# Antibody Fv design against an Enterobacteriaceae helix-turn-helix transcriptional regulator

Target, the helix-turn-helix regulator: MNNKKETCYIKAHIERHDITVHVWISASLTEAECSVLELLLKGYNITQISKSRFRSIKTVSFQKYKIYKKLGIHNDITFWVDISLSPYVRIKFSGKDSTFKKCILPCPNYISMQ

Starting Fv, numbered sequentially along each chain: VH: QVQLQESGPGLVKPSETLSLTCTVSGFSDSKENSHWVRQAPGKGLEWLGVIRNYGETKYNTPFTSRLTISVDTSKNQFSLKLSSVTAADTAVYYCARVRGPVIGHWGQGTLVTVSS VL: EIVLTQSPDFQSVTPKEKVTITCRASQSVSNNLHWYQQKPDQSPKLLIKHASTLLSGIPSRFSGSGSGTDFTLTINSLEAEDAATYYCQQDYNFPFTFGQGTKLEIK

Predicted structure:
Amino acid sequence: MNNKKETCYIKAHIERHDITVHVWISASLTEAECSVLELLLKGYNITQISKSRFRSIKTVSFQKYKIYKKLGIHNDITFWVDISLSPYVRIKFSGKDSTFKKCILPCPNYISMQ
Amino acid sequence: QVQLQESGPGLVKPSETLSLTCTVSGFSDSKENSHWVRQAPGKGLEWLGVIRNYGETKYNTPFTSRLTISVDTSKNQFSLKLSSVTAADTAVYYCARVRGPVIGHWGQGTLVTVSS
Amino acid sequence: EIVLTQSPDFQSVTPKEKVTITCRASQSVSNNLHWYQQKPDQSPKLLIKHASTLLSGIPSRFSGSGSGTDFTLTINSLEAEDAATYYCQQDYNFPFTFGQGTKLEIK
Repeated sequence: MNNKKETCYIKAHIERHDITVHVWISASLTEAECSVLELLLKGYNITQISKSRFRSIKTVSFQKYKIYKKLGIHNDITFWVDISLSPYVRIKFSGKDSTFKKCILPCPNYISMQ
Repeated sequence: QVQLQESGPGLVKPSETLSLTCTVSGFSDSKENSHWVRQAPGKGLEWLGVIRNYGETKYNTPFTSRLTISVDTSKNQFSLKLSSVTAADTAVYYCARVRGPVIGHWGQGTLVTVSS
Repeated sequence: EIVLTQSPDFQSVTPKEKVTITCRASQSVSNNLHWYQQKPDQSPKLLIKHASTLLSGIPSRFSGSGSGTDFTLTINSLEAEDAATYYCQQDYNFPFTFGQGTKLEIK
């Protein structure tokens, strides 16, 4: 059965790396949930999303919970692993030149996050 | 590159309405929030308000009765109207856009003088 | 409303010296504190976001630290072009607010 209908497309620019992420979602996200997911992909936390969307932290937290449940994301720490492996999500990265400039900041130390 | 330019009258009479437009050009995310900030001569920065591209606003408390911010997404413009102005409203007015979640793109500023 | 109080209000400094500017918030703003530089007759320029993250293109002599209520901007070896007014700004709660500013001048 060919029933994978993409209900949400997100194009988000990741400023630190000057790269664009394209995300196609086949789960049934509302338009609000798509907008919240876009900000989550850009690395916004709940407080930043709350101020960006003029919604209470409680509302944003509930929308985030619904997104996570629909996409199989377990928590913030596993966000990228889970969304990358989600059966409902297709991801593509694109950049203007694919040229890699030396990072002027240290690369994030993800191991130290434990 | 995002560029912002303020336009409008530089002189406004007391009790009248100050009206400014900000035109956004260059690469821009049309969904990003837009801000107005002012600076009286020799003074610090004062945040006035913000508008979402869908028209929802938040205003700084002293301005809630006098300030209107609006957006025209088809023209890549947003505007400020400040009613019942006095000499205390003399300032350089900046439009600004977020860069990520943080105010990071600024216009050049335009001086508005409130004088008889 | 969250009040941001900067210290000092102004400072005259010799080039190559270390400069420290503080910003104290009247209540916690977590890391939602940003630093701007404004040179005479120019618009503000974002230097540091989220207390400590330096923007692309900003010299490494600038750094920021702190969280909650107490924040510091440091210029490690002052250059002549660093003469400006510096502002902290919070976006933790509406209304957004700026500190009163710190003016740096060159001796």

All structures and binding effects here are computed estimates that still need experimental confirmation.

## The rim near target K51

Step 1 makes VH N53->K / VL S30->N / VL N93->Q in the starting design, the first template. VL N93 grazes target K51, and the other two have no lasting contact. With these mutations, predicted binding comes out about equal to the template, which stays unchanged. The new side chains engage the target no more than the old ones, which probably explains the tolerance.

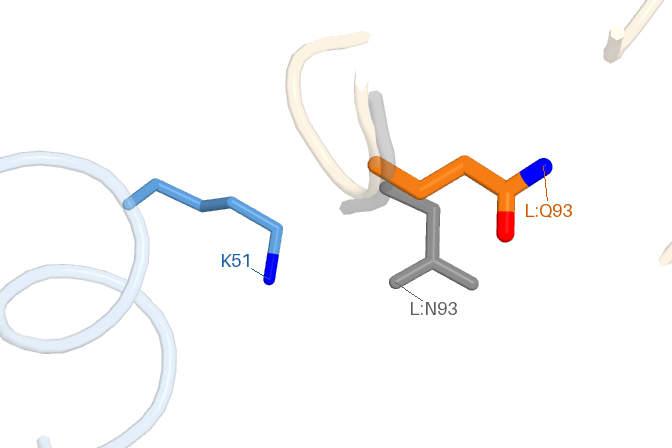
VL N93->Q beside target K51, with the old side chain gray, the new one orange and the target blue. Each close-up shows one of several predicted models, with close polar atoms joined by dashes; only those that persist from model to model count as bonds in the text.

## CDR-H2 and neighboring loops along target K51 to R55

Step 2 is VH E56->Y / VL Y92->H. VH E56 lies against target F54 and forms a salt bridge with target R55, while VL Y92 touches target T47 and hydrogen-bonds through its backbone to target K51. The modelled complex binds far less tightly than the template. No reliable pose emerges, so the missing acid beside target R55 is only a suspected cause.

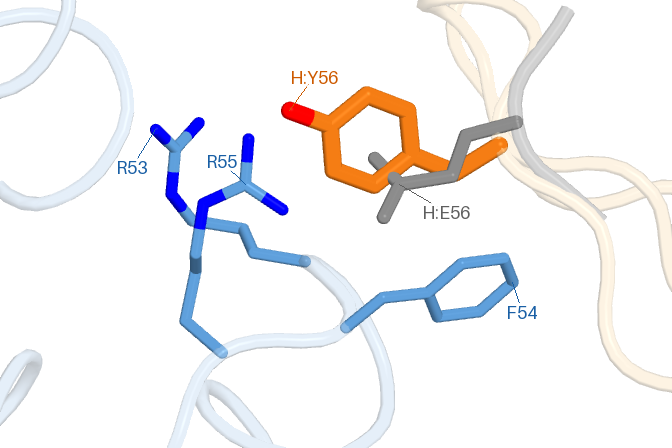
VH E56->Y overlaid on the template's pose, with target R53, F54 and R55.

Step 3 tries VH R52->F / VL L54->V. VH R52 rests on target R53 and F54, close to the positive charges of target R53 and R55. VL L54 has no regular partner. After these mutations, the predicted affinity is much lower. The variant cannot be placed with confidence, and the contacts offer no clear explanation.

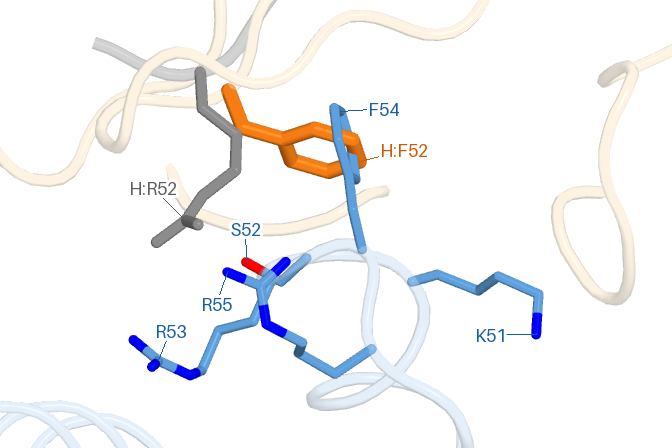
VH R52->F overlaid on the template's pose, with target K51 through R55.

Step 4 introduces VL N32->Y / VL F96->Y, at positions that only brush target T47 and K51, respectively. If the binder takes on both, its engagement with the target will likely be severely impaired. The resulting pose is uncertain. Both side chains grow, so crowding is one possibility.

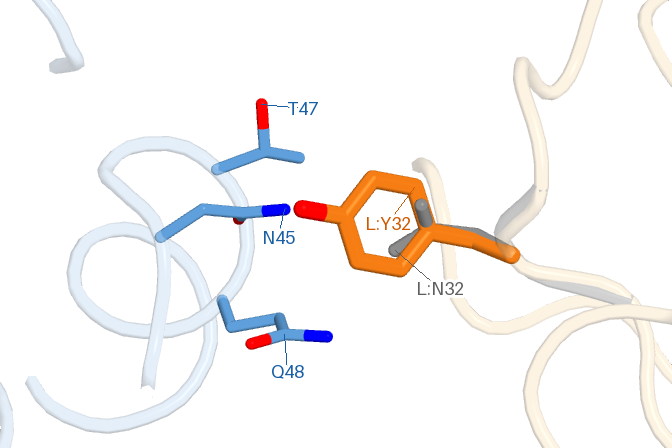
VL N32->Y overlaid on the template's pose, with target N45, T47 and Q48.

Step 5 is VH N33->T / VH R52->D. VH N33 hydrogen-bonds to the backbone of target S52, and VH R52 lies against target R53 and F54. With this pair, computed binding comes out far weaker than for the template, and no dependable pose is found. An acid might seem suited to the nearby arginines, but burying it against target F54 could be costly. Threonine may also fail to reach the target backbone.

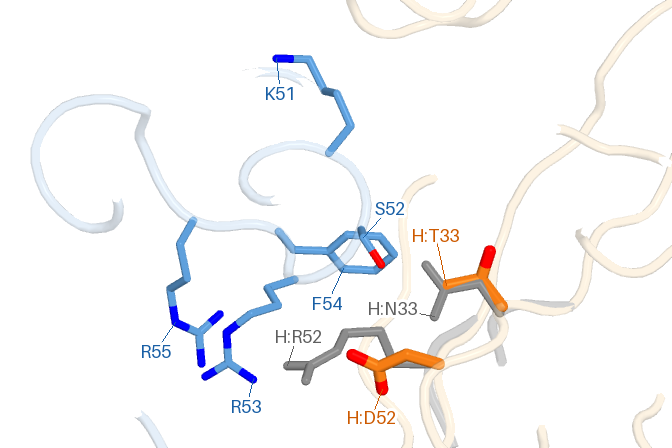
VH N33->T / VH R52->D overlaid on the template's pose, with target K51 through R55.

Step 6 makes VH R52->N / VL F94->Y. Both old residues touch target F54, with VH R52 also on target R53 and VL F94 on target K51. The complex is predicted to bind more tightly, and this variant becomes the template.

VH N52 keeps the contact with target F54, as does VL Y94, which adds a hydrogen bond to the backbone of target K51. Elsewhere, VH Y54 gains hydrogen bonds to target S35 and R53, while VL H50 loses its bond to target Q48. Relief of charge repulsion by a small neutral amide and the new tyrosine hydroxyl may both contribute.

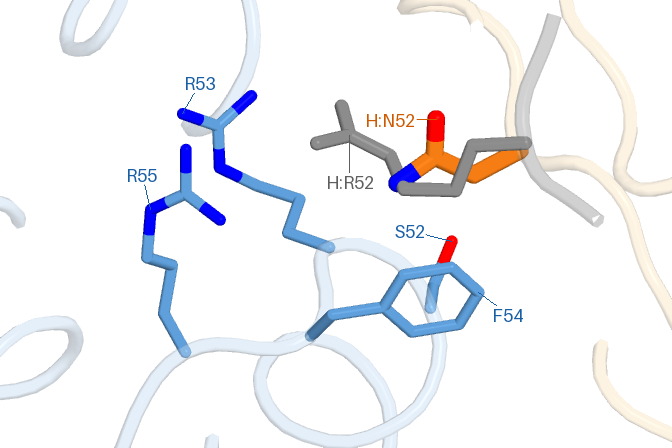
VH R52->N beside target S52, R53, F54 and R55.

## Charged contacts of CDR-H1 and CDR-H2

Step 7 tries VH D29->S / VH N52->D. VH D29 forms a salt bridge with target K42 but also sits near the like-charged target E38, and VH N52 touches target F54. After the change, the expected affinity is much lower. No trustworthy pose results. Losing the salt bridge may matter, and aspartate at VH 52 again accompanies a large drop, though it is not tested alone.

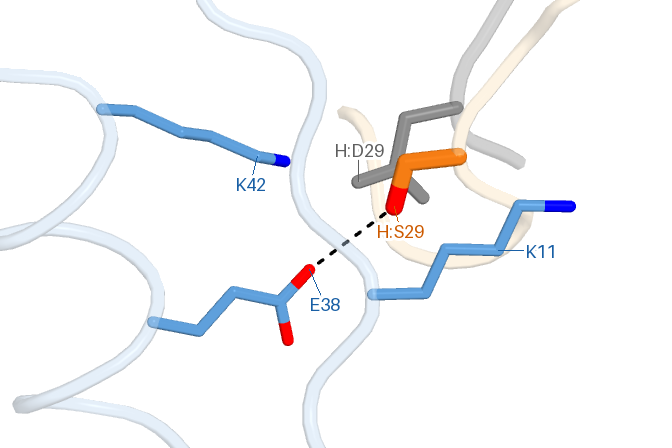
VH D29->S with target K11, E38 and K42.

Step 8 is VH E56->W / VL Y92->E. VH E56 contacts target F54 and pairs with target R55, and the VL Y92 backbone bonds to target K51. If the binder takes on these mutations, its engagement is predicted to be greatly impaired. VH W56 still touches target F54, and VL E92 keeps the backbone bond while adding a salt bridge to target K51. However, the bridge to target R55 disappears, as does one between VH K31 and target E38. These losses plausibly outweigh the gain.

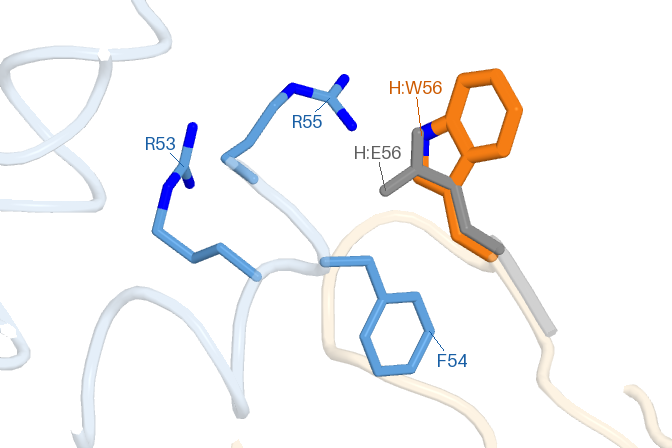
VH E56->W beside target R53, F54 and R55.

Step 9 combines VH E56->F / VH H105->V / VL Y94->K. VH E56 engages target F54 and R55, VH H105 skims target E15, and VL Y94 meets target F54 and the backbone of target K51. With all three, predicted binding comes out far weaker than for the template. The pose is unresolved. Every aromatic tried at VH 56 coincides with a large loss, which suggests that the acid matters, although other mutations are always present.

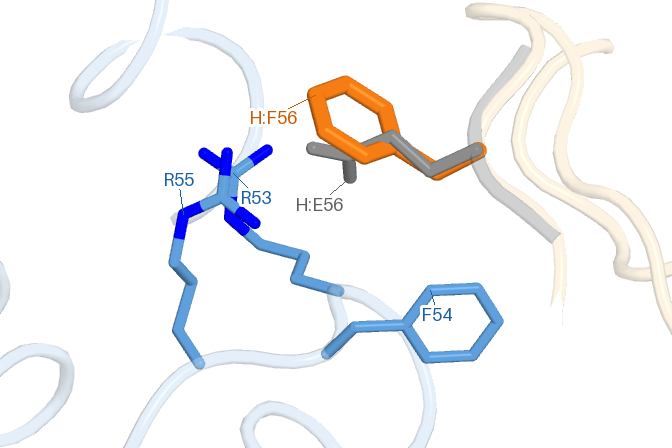
VH E56->F overlaid on the template's pose, with target R53, F54 and R55.

Step 10 makes VH Y54->E / VH K58->Q / VL Y94->F. VH Y54 hydrogen-bonds to target S35 and R53. VH K58 and VL Y94 flank target F54, the latter also bonding to the backbone of target K51. The modelled complex binds less tightly than the template. The Fv adopts a different pose, in which VH E54 hydrogen-bonds to target S56. VH Q58 and VL F94 still touch target F54, but phenylalanine cannot make the backbone bond, which may have helped hold the earlier orientation.

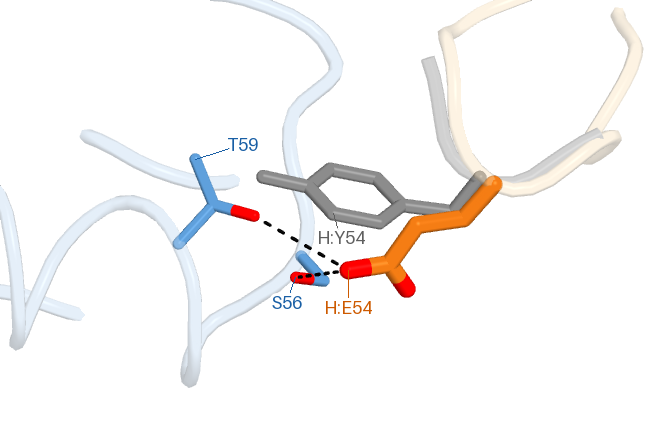
VH Y54->E with target S56 and T59, the template overlaid on the new pose.

## CDR-H3 and the CDR1 loops at target E15, Y44 and K51

Step 11 is VH K31->L / VH E32->R / VH P101->Y. VH K31 pairs with target E38, VH E32 pairs with target K42 and hydrogen-bonds to target Y44, and VH P101 rests on target Y44 and Q48. After these mutations, the computed affinity is much lower. The pose shifts: VH L31 meets target Y44 and S52, VH R32 finds no stable partner, and VH Y101 retains only target Q48. Hydrogen bonds rearrange elsewhere, apparently without making up for the lost CDR-H1 salt bridges.

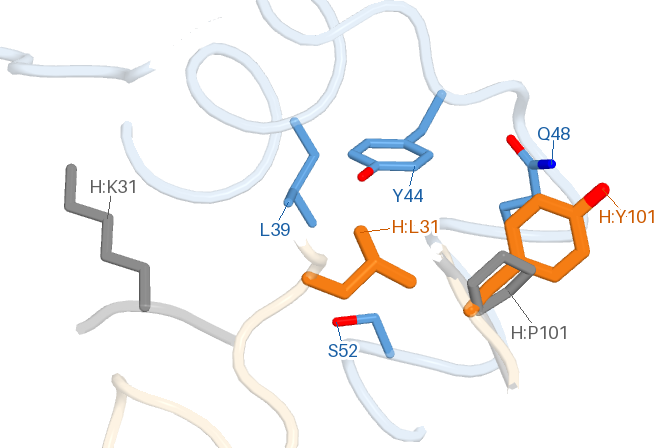
VH K31->L / VH P101->Y with target L39, Y44, Q48 and S52, the template overlaid on the new pose.

Step 12 tries VH R99->S / VL N32->D. In the template, VH R99 lies against target E15 and VL N32 only just reaches target K51. If the binder takes on both, its engagement is expected to be enhanced, and the variant becomes the template. VH S99 hydrogen-bonds to target E15, and VL D32 forms a salt bridge with target K51. Either of these more specific polar contacts could account for the gain.

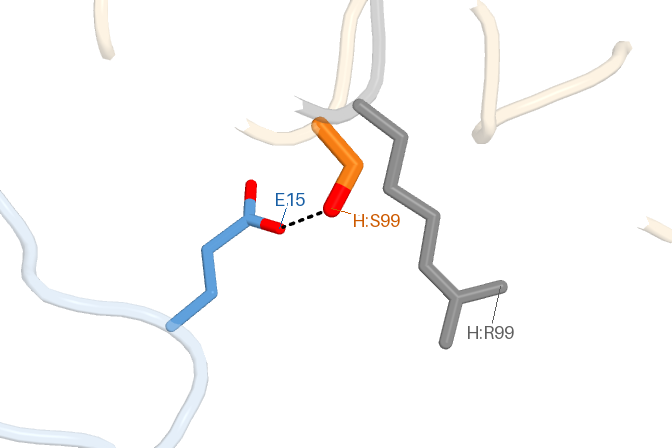
VH R99->S beside target E15.

## The CDR-H2 tip at target S35 and R53

Step 13 combines VH Y54->F / VH G100->S / VL D32->N. VH Y54 hydrogen-bonds to target S35 and R53, the VH G100 backbone bonds to target Y44, and VL D32 pairs with target K51. With these mutations, modelled binding comes out about equal to the template, which is retained. Those polar contacts vanish, but VH F54 nestles against target E31, S35 and R53, and VH S100 against target Y44. Packing may compensate, or the lost bonds may be worth little.

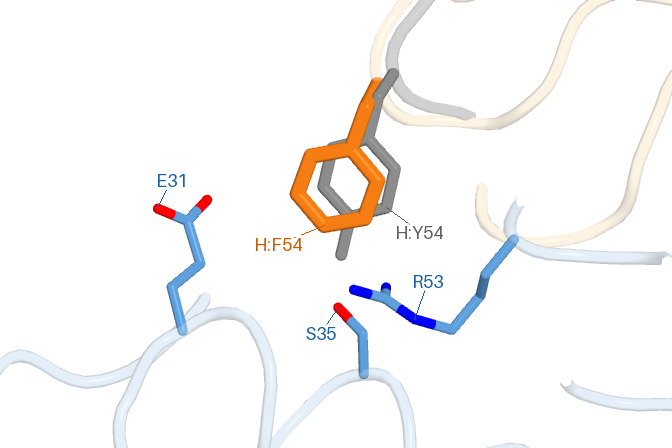
VH Y54->F beside target E31, S35 and R53.

Step 14 is VH N53->A / VH Y54->E / VL S30->N. Only VH Y54 has steady contacts, with target S35 and R53. The complex is predicted to bind more tightly, making this variant the template. VH E54 forms a salt bridge with target R53, the other two positions still lack partners, and VH K31 loses its bridge to target E38. The new charge pair is the likeliest contributor, though it is not isolated. The same glutamate accompanies a loss in step 10, so its value seems to depend on the other mutations and the pose.

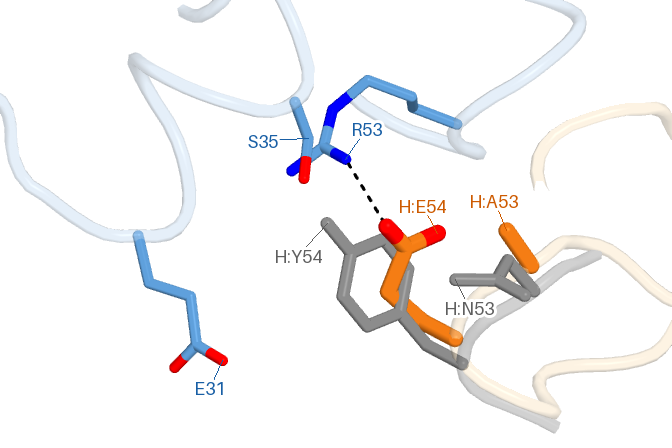
VH N53->A / VH Y54->E beside target E31, S35 and R53.

## Packing around target Y44, Q48 and F54

Step 15 makes VH K58->Q / VH P101->G / VL Y92->L. VH K58 touches target F54, VH P101 sits on target Y44 and Q48, and the VL Y92 backbone bonds to target K51. After these mutations, the predicted affinity is far lower, and the template stands. There is no reliable pose to inspect. Glycine may cost CDR-H3 both packing and rigidity, but the other mutations could also be responsible.

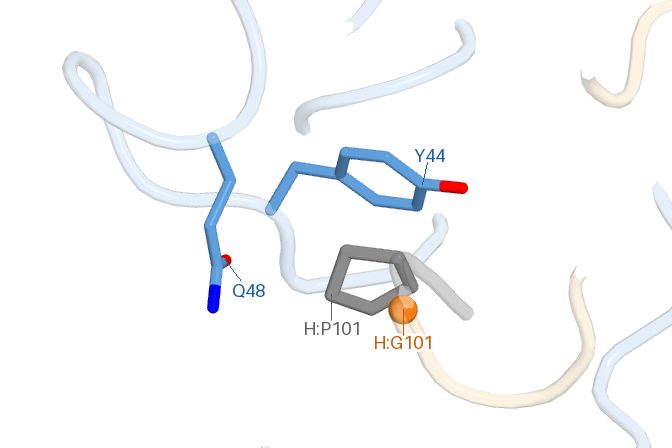
VH P101->G overlaid on the template's pose, with target Y44 and Q48.

## The whole interface

The best design comes from step 14 and is predicted to bind far better than the start. It carries VH R52->N / VH N53->A / VH Y54->E / VH R99->S / VL S30->N / VL N32->D / VL F94->Y.

Final Fv: VH: QVQLQESGPGLVKPSETLSLTCTVSGFSDSKENSHWVRQAPGKGLEWLGVINAEGETKYNTPFTSRLTISVDTSKNQFSLKLSSVTAADTAVYYCARVSGPVIGHWGQGTLVTVSS VL: EIVLTQSPDFQSVTPKEKVTITCRASQSVNNDLHWYQQKPDQSPKLLIKHASTLLSGIPSRFSGSGSGTDFTLTINSLEAEDAATYYCQQDYNYPFTFGQGTKLEIK

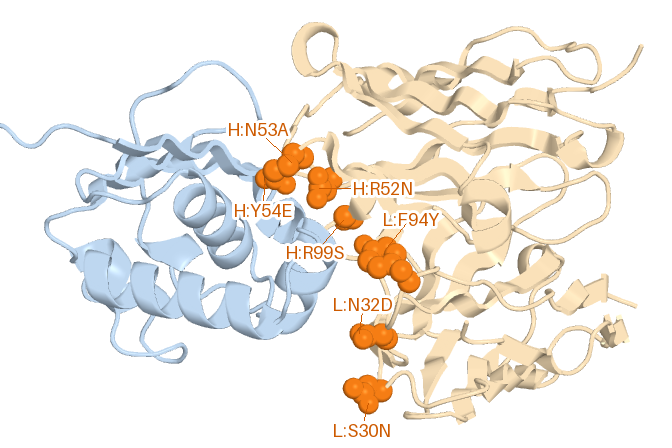
The final complex, with the target pale blue, the binder pale orange and side chains that differ from the start as orange spheres.

The predictions favor a binder that surrounds target F54 with VH V50, N52, E56 and K58 and VL Y94, and meets the neighboring positive charges with acids. VH E54 pairs with target R53, and VH E56 with target R55. VL Y94 bonds to the backbone of target K51, while the salt bridge from VL D32 to that lysine appears replaceable. Across the interface, the favored design has acids at VH 29 and 32 for target K42, asparagine at VH 33 for the backbone of target S52, serine at VH 99 for target E15, and proline at VH 101 against target Y44 and Q48.

The predictions disfavor variants with aromatics at VH 56, aspartate or phenylalanine at VH 52, tyrosines at both VL 32 and 96, or replacements of VH P101 or VL Y92. Each of these warnings rests on mutations made in combination.